# Designing a minibinder against a DUF985 domain-containing protein

The target is a DUF985 domain-containing protein.

Target sequence: MTALTAQDVIAQLGLQPHPEGGHFRETFRDERRTPDGRSVSTAIYFLLAAGEASHWHRVDATEIWHWHAGAPLELRIALNDAGPIETRILSPDIVRGEEPQCVVPHGAWQAARSLGDWTLVGCTVAPGFEFAGFELAAPGWSPG

Starting binder sequence: MSELFNKLTPEQKEFVREMRAHFKKNGSPRTMQEFIEFHQEMEKEGIVSGLSLSELPIYAKAQ

Predicted starting complex, target first:
Amino acid sequence: MTALTAQDVIAQLGLQPHPEGGHFRETFRDERRTPDGRSVSTAIYFLLAAGEASHWHRVDATEIWHWHAGAPLELRIALNDAGPIETRILSPDIVRGEEPQCVVPHGAWQAARSLGDWTLVGCTVAPGFEFAGFELAAPGWSPG
Amino acid sequence: MSELFNKLTPEQKEFVREMRAHFKKNGSPRTMQEFIEFHQEMEKEGIVSGLSLSELPIYAKAQ
């Protein structure tokens, strides 16, 4: 019996590469609309393997990361280009006071990495994700 | 951003201009999947000229 690998999870869940890094699949896009015509909410599975990063990016909506499986995940958040950077650990270890979910405010910079072989999360976005509202930072850029 | 753009090859610069013109004319992809499908289609046609999936969104926004 071998341990479940990142590639096993990617294959089982039908995940594909994401431009920010890692692998994902959109699992839900609400057909209900906000008054301005945007989906009310969306959800994805998102997987980061060892050595991968979700590179600094921002979205024009609130995003919530939900830990699902694997190792703990480091999530870094900055409200402004200048920082400061806040670091959060997503983990199932609620007994030790760690939390399996974290809110990223709309427009905030965010980046992430797995703290082990891989981490699977759900990411929900409200109002729903639109590519036009997604910004990926230039290589090597970070808040500060 | 202009520094990164200036380092592209002439072929890559032309691709970025064509991508921006396409999105202006036809609308930006709504979903990330639509953007990925655009990238995959351009790769099949040999047009992307070495720009990776992780590089292309950086240039997708107009000037």

All structures and binding effects described here are computed, not measured.

## Round 1: P57V

Problem: P57, in the binder's fourth helix, rests against target P19, F131, F134 and L136. What happens when it becomes valine?

Solution: Predicted affinity rises sharply, and P57V enters the working design. V57 keeps these contacts except L136. Binder R30 gains a salt bridge to target E130 and binder K61 settles against target F131, while binder F35, I58 and A60 lose some packing. Valine restores the backbone NH that proline lacks, so it may let the helix sit better while keeping the contact nonpolar.

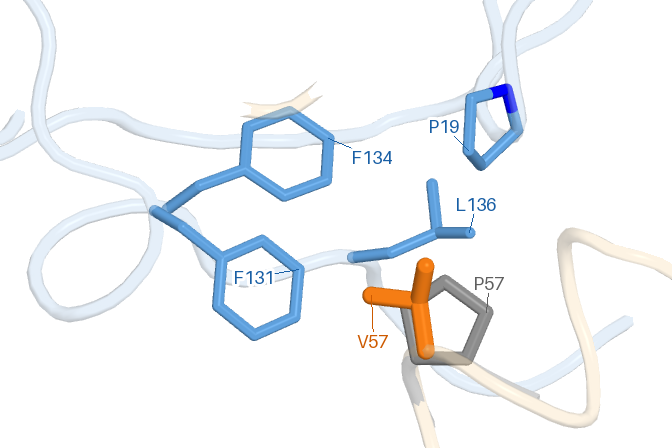
P57V beside target P19, F131, F134 and L136, with the old side chain gray, the new one orange and target residues blue. In every panel, a dashed line is a polar contact in that particular model; a bond that most other predictions lack is treated as absent in the text.

## Round 2: K7Q

Problem: K7, in the binder's first helix, makes no lasting contact with the target. Does a swap to glutamine matter?

Solution: The swap is predicted to be tolerated but brings no gain, so K7 stays. Glutamine does not engage the target either, which probably explains why losing the charge matters little.

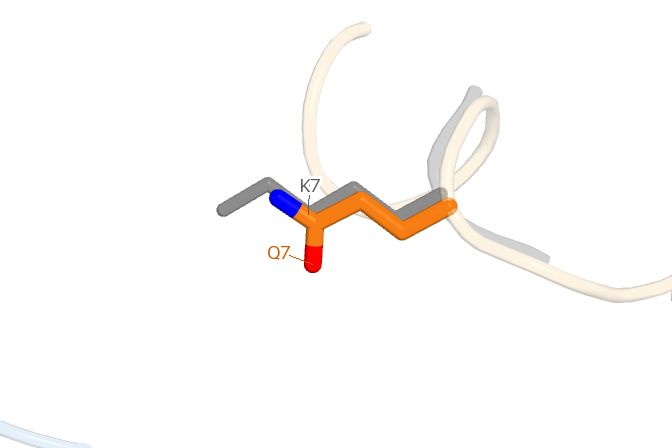
K7Q, with no target residue near enough to draw.

## Round 3: R30K

Problem: Binder loop residue R30 forms a salt bridge with target E130, a hydrogen bond to the backbone of target G37, and a backbone-to-backbone hydrogen bond with target F131. How does lysine compare?

Solution: Predicted affinity is about level, and the working design keeps R30. K30 retains only the bond to F131, suggesting that arginine's side-chain contacts add little overall.

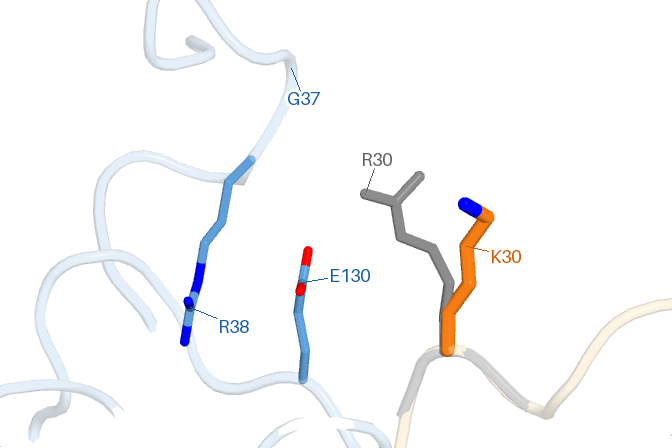
R30K with target G37, R38 and E130.

## Round 4: Q33E

Problem: Q33, in the binder's third helix, hydrogen-bonds to target Q16. What does the similarly shaped but negative glutamate do?

Solution: Q33E is predicted to be tolerated, and is not carried forward. E33 trades Q16 for contact with target F24 and a hydrogen bond to the backbone of target E26, whose like charge is close by. These gains and costs may cancel.

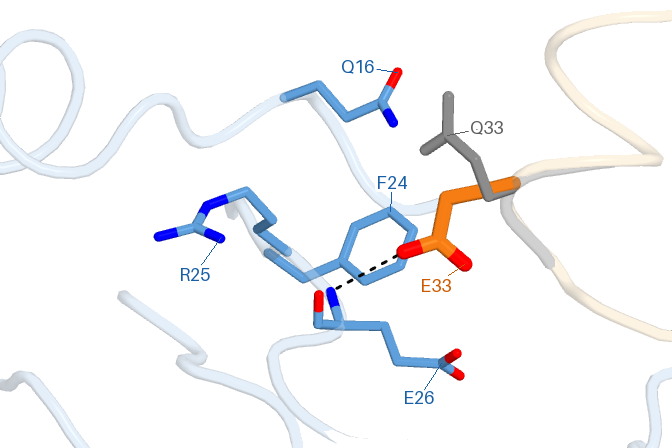
Q33E with target Q16, F24, R25 and E26.

## Round 5: K61E

Problem: K61, in the binder's fourth helix, hydrogen-bonds to the backbone of target F131, A132 and F134 and leans on both phenylalanines. What follows from reversing its charge with glutamate?

Solution: The variant is a poorer predicted binder, so K61 stays. E61 instead bonds to the backbone of target L136 and lies against the negative target E135. Binder S54 and A60 pick up contacts with target P19 and F131, respectively. Lysine probably suits this site because it can donate hydrogen bonds to backbone carbonyls, which a carboxylate cannot.

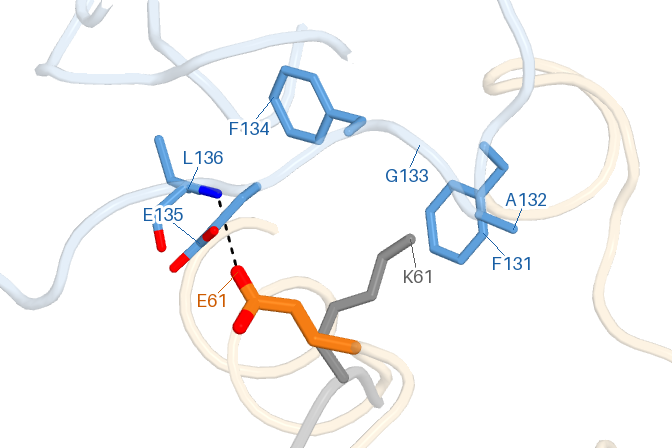
K61E with target F131, A132, G133, F134, E135 and L136.

## Round 6: R30K, H39V and S54G

Problem: Binder R30 bonds to target G37, E130 and F131. Binder H39, in the third helix, has no stable target partner, and S54, in the fourth, only grazes target P19 and L136. How do lysine, valine and glycine fare in their places?

Solution: The combination is predicted to be advantageous, and all three swaps join the working design. K30 keeps just the backbone bond to F131, V39 stays off the target, and G54 grazes the same residues as serine. The contacts do not explain the gain. R30K alone is neutral, which hints at a role for the other swaps, but neither is isolated.

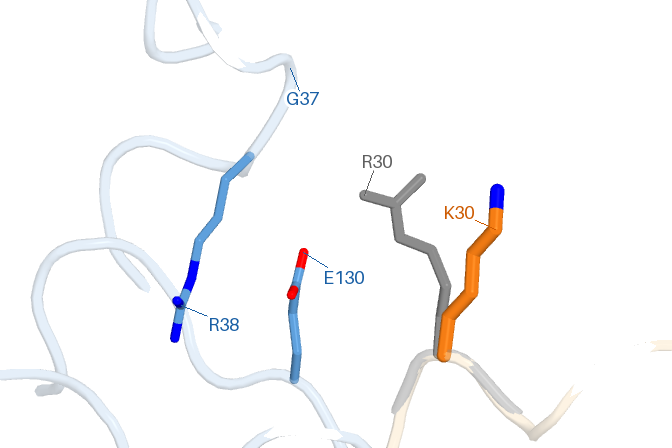
R30K with target G37, R38 and E130.

## Round 7: K30R, V39A and G54S

Problem: Binder K30 bonds through its backbone to target F131, V39 has no regular partner, and G54 brushes target P19 and L136. What if positions 30 and 54 return to arginine and serine while 39 becomes alanine?

Solution: Predicted affinity falls, and the working design stands. R30 regains its salt bridge to target E130 but also approaches the positive target R33, while A39 and S54 add no contacts. No single swap can be blamed, though an extra salt bridge evidently does not guarantee a better prediction.

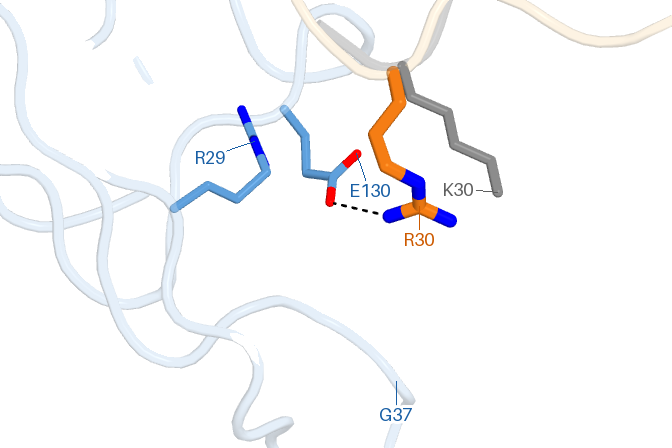
K30R with target R29, G37 and E130.

## Round 8: M32E

Problem: M32, in the binder's third helix, nestles among target H18, P19, F24, F129, F131 and F134. What is the effect of glutamate here?

Solution: The swap is predicted to be severely damaging, and M32 remains. E32 hydrogen-bonds to H18 and still touches F24 and F129, but loses P19, F131 and F134 and sits near the negative target E26. Binder T31 also parts from target R29. The likely cost is placing a charge in an aromatic pocket that flexible, nonpolar methionine fills well.

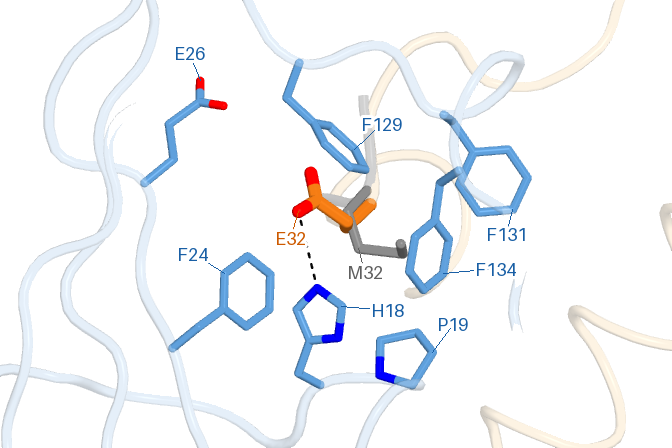
M32E with target H18, P19, F24, E26, F129, F131 and F134.

## Round 9: K30L, F35N and V57I

Problem: Binder K30, F35 and V57 all meet target F131, K30 through its backbone and the others by packing. V57 also reaches target P19 and F134. What comes of swapping them for leucine, asparagine and isoleucine?

Solution: This is a far poorer predicted binder, and it is set aside. It cannot be placed reliably on the target, so its contacts are unknown. Losing an aromatic ring from the third helix at 35, or crowding position 57, could contribute, but the effects cannot be separated.

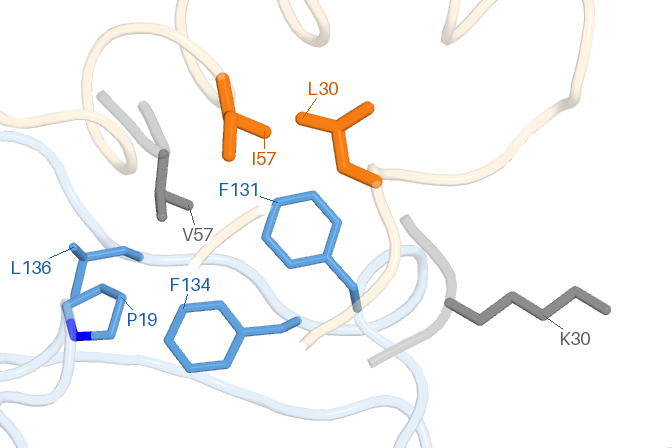
V57I and K30L overlaid on the working design's pose, with target P19, F131, F134 and L136.

## Round 10: T31D, V48D and G50P

Problem: In the binder's loops, T31 lies against target R29, while V48 and G50 have no persistent target contacts. How does the design respond to aspartates at 31 and 48 and proline at 50?

Solution: Predicted affinity falls steeply, and none of the swaps is kept. D31 forms a salt bridge with target R29 but lies near target E26, and D48 and P50 remain off the interface. Charge repulsion is one possible cause. Another is strain in the binder, since proline cannot adopt many backbone shapes open to glycine.

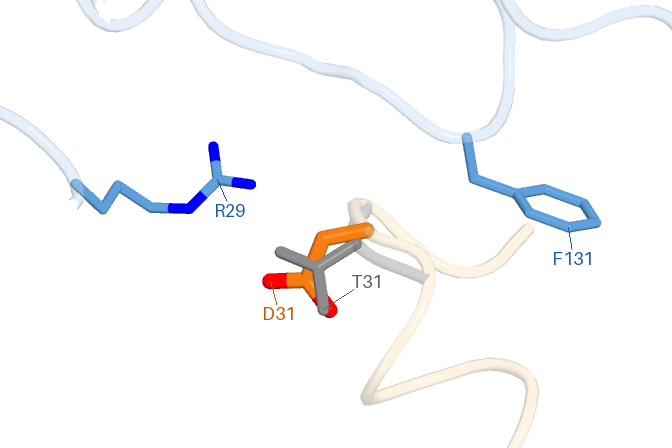
T31D with target R29 and F131.

## Round 11: V48E

Problem: Binder V48 sits in a loop without engaging the target. What does glutamate do there on its own?

Solution: Predicted affinity hardly moves, and V48 stays. E48 finds no target partner either. A negative charge seems acceptable here, which points suspicion in round 10 toward T31D or G50P, although aspartate need not behave like glutamate.

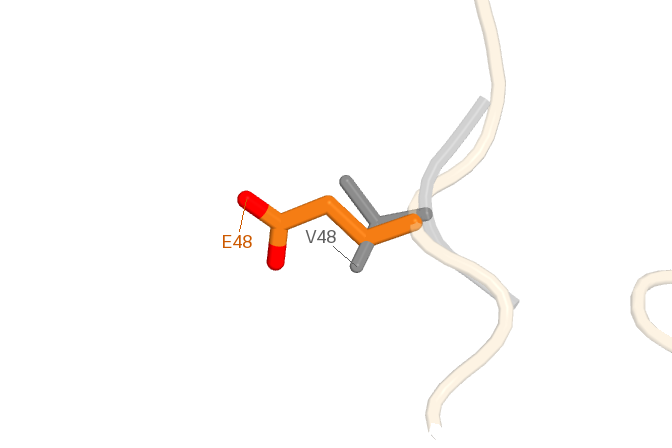
V48E, with no target residue within drawing range.

## Round 12: M32Y, L53Q and V57F

Problem: Binder M32 occupies the target's aromatic pocket. In the binder's fourth helix, L53 covers target P17 and P19, and V57 meets target P19, F131 and F134. What happens with tyrosine, glutamine and phenylalanine, respectively?

Solution: Together they are predicted to be highly damaging, so the working design is unchanged. No dependable bound arrangement emerges. The rings may be too bulky for their sites, and glutamine too polar for the prolines, but each swap's share is unknown.

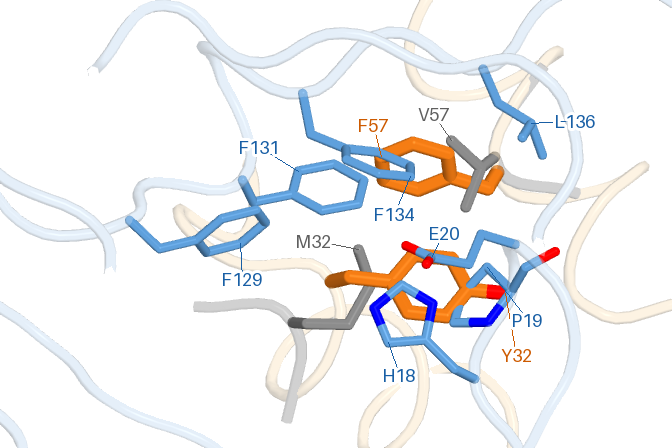
M32Y and V57F overlaid on the working design's pose, with target H18, P19, E20, F129, F131, F134 and L136.

## Round 13: L53V

Problem: Binder L53 spans target P17 and P19. How does valine, also nonpolar but shorter, perform?

Solution: Valine makes a poorer predicted binder, and L53 is retained. V53 touches P19 but no longer P17, so leucine's extra reach appears useful for covering both proline rings.

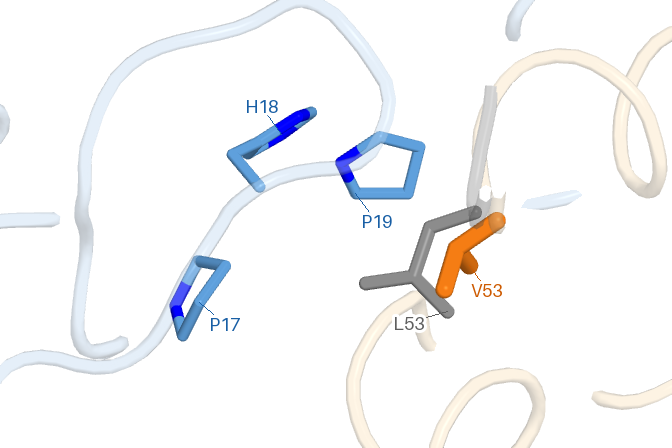
L53V with target P17, H18 and P19.

## Round 14: F35A

Problem: F35, in the binder's third helix, presses against target F131. What does trimming it to alanine do?

Solution: Predicted affinity falls, so F35 stays. A35 still touches F131, but binder L53 loses contact with target P17. The ring probably both covers F131 more fully and helps position other interface residues of the binder.

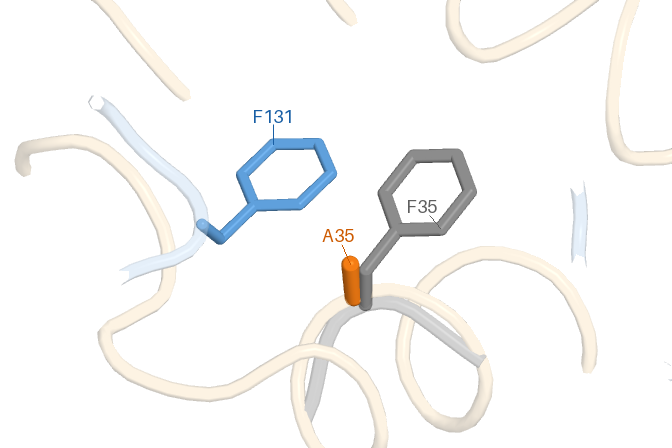
F35A with target F131.

## Round 15: S28L

Problem: Binder loop residue S28 has no consistent contact with the target. Does leucine change anything?

Solution: S28L is predicted to be advantageous and becomes part of the working design. L28 reaches target F131 and A132. The larger nonpolar side chain likely extends the interface over hydrophobic surface that serine leaves uncovered.

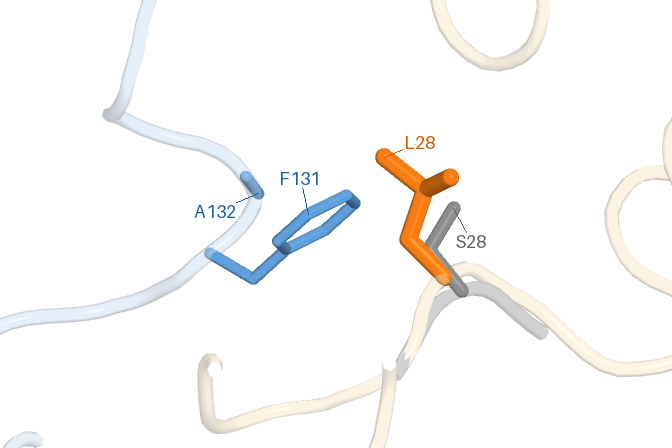
S28L with target F131 and A132.

## Round 16: M32E

Problem: With L28 in place, binder M32 contacts target P19, F24, F129, F131 and F134. How does glutamate fare in this setting?

Solution: Again it gives a much poorer predicted binder, and M32 is kept. As before, E32 bonds to target H18, lies near target E26 and gives up P19, F131 and F134, while binder T31 loses target R29. The added leucine apparently cannot make up for a charge in this pocket.

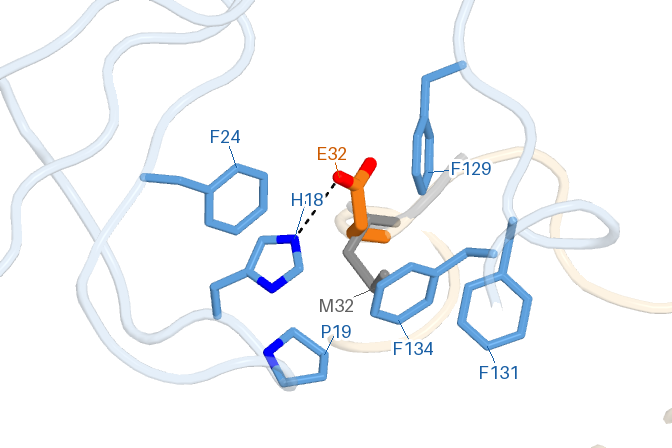
M32E with target H18, P19, F24, F129, F131 and F134.

## Round 17: Q33D

Problem: Binder Q33 hydrogen-bonds to target Q16. What results from the shorter, negative aspartate?

Solution: The swap is predicted to be tolerated, with no benefit, so Q33 remains. D33 keeps the bond to Q16 despite the nearby charge of target E26. Taken with Q33E, this suggests a forgiving position.

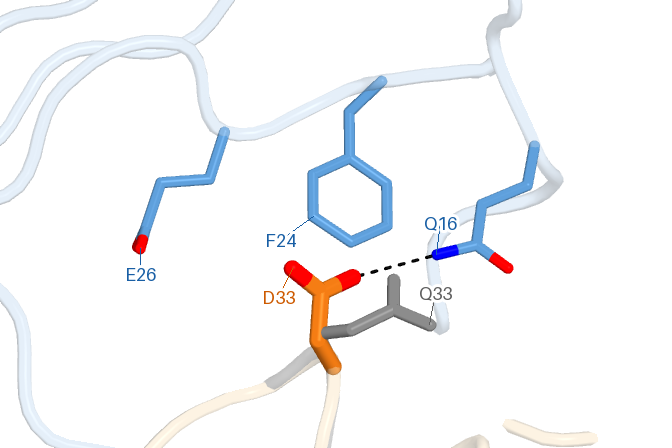
Q33D with target Q16, F24 and E26.

## Round 18: K61L

Problem: Binder K61 lies along target F131 and bonds to the backbone of target F131, A132 and F134. What happens when leucine takes its place?

Solution: K61L is predicted to be damaging and is not adopted. L61 preserves the packing against F131 but none of the hydrogen bonds. As with K61E, the likely loss is lysine's positively charged, hydrogen-bonding tip.

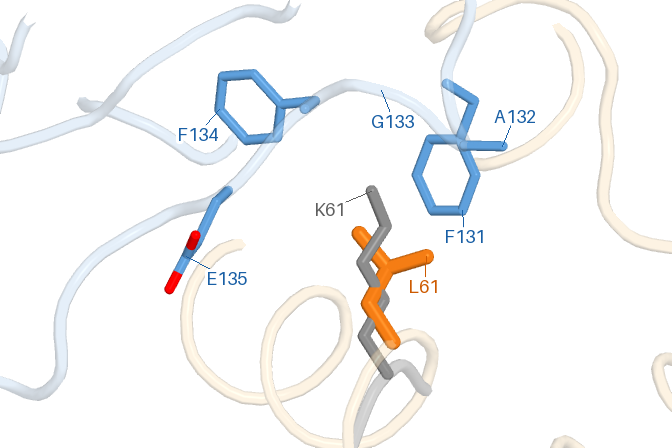
K61L with target F131, A132, G133, F134 and E135.

## The final design: S28L, R30K, H39V, S54G and P57V

The best design overall is the working design from round 15, a far better predicted binder than the start.

Final binder sequence: MSELFNKLTPEQKEFVREMRAHFKKNGLPKTMQEFIEFVQEMEKEGIVSGLSLGELVIYAKAQ

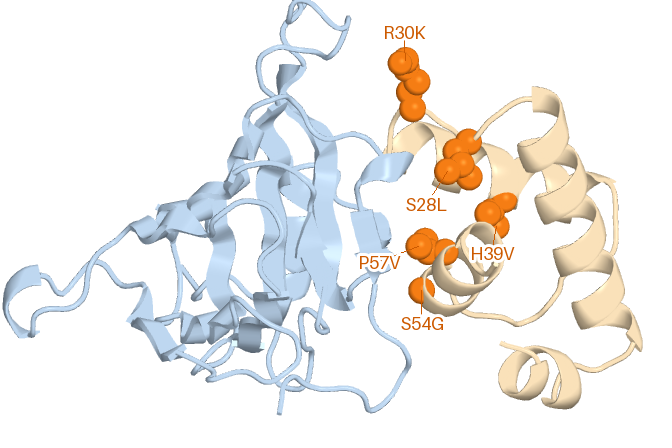
The whole final complex, with the target pale blue, the binder pale orange and the side chains that differ from the start as orange spheres.

## What this target wants from a binder

The predictions favor nonpolar coverage of the target patch around P19, F24, F129, F131 and F134. On the binder, that means methionine at 32 in the aromatic pocket, valine rather than proline at 57, leucine at 53 across target P17 and P19, and leucine at 28 and phenylalanine at 35 against target F131. Binder P29, T31, I36 and I58 also touch the target, but none is tested alone.

Among the binder's polar contacts, the predictions favor lysine at 61, bonding to the target backbone. Position 30 keeps its backbone bond with lysine or arginine, and 33 accepts glutamine or either acid. V39 and G54 are favored only as a set with K30.

The swaps to avoid, by these predictions, are a negative charge at 32, smaller side chains at 35 or 53, and loss of the amine at 61. The combinations in rounds 9, 10 and 12 are also strongly disfavored, though no single swap in them is shown to be responsible.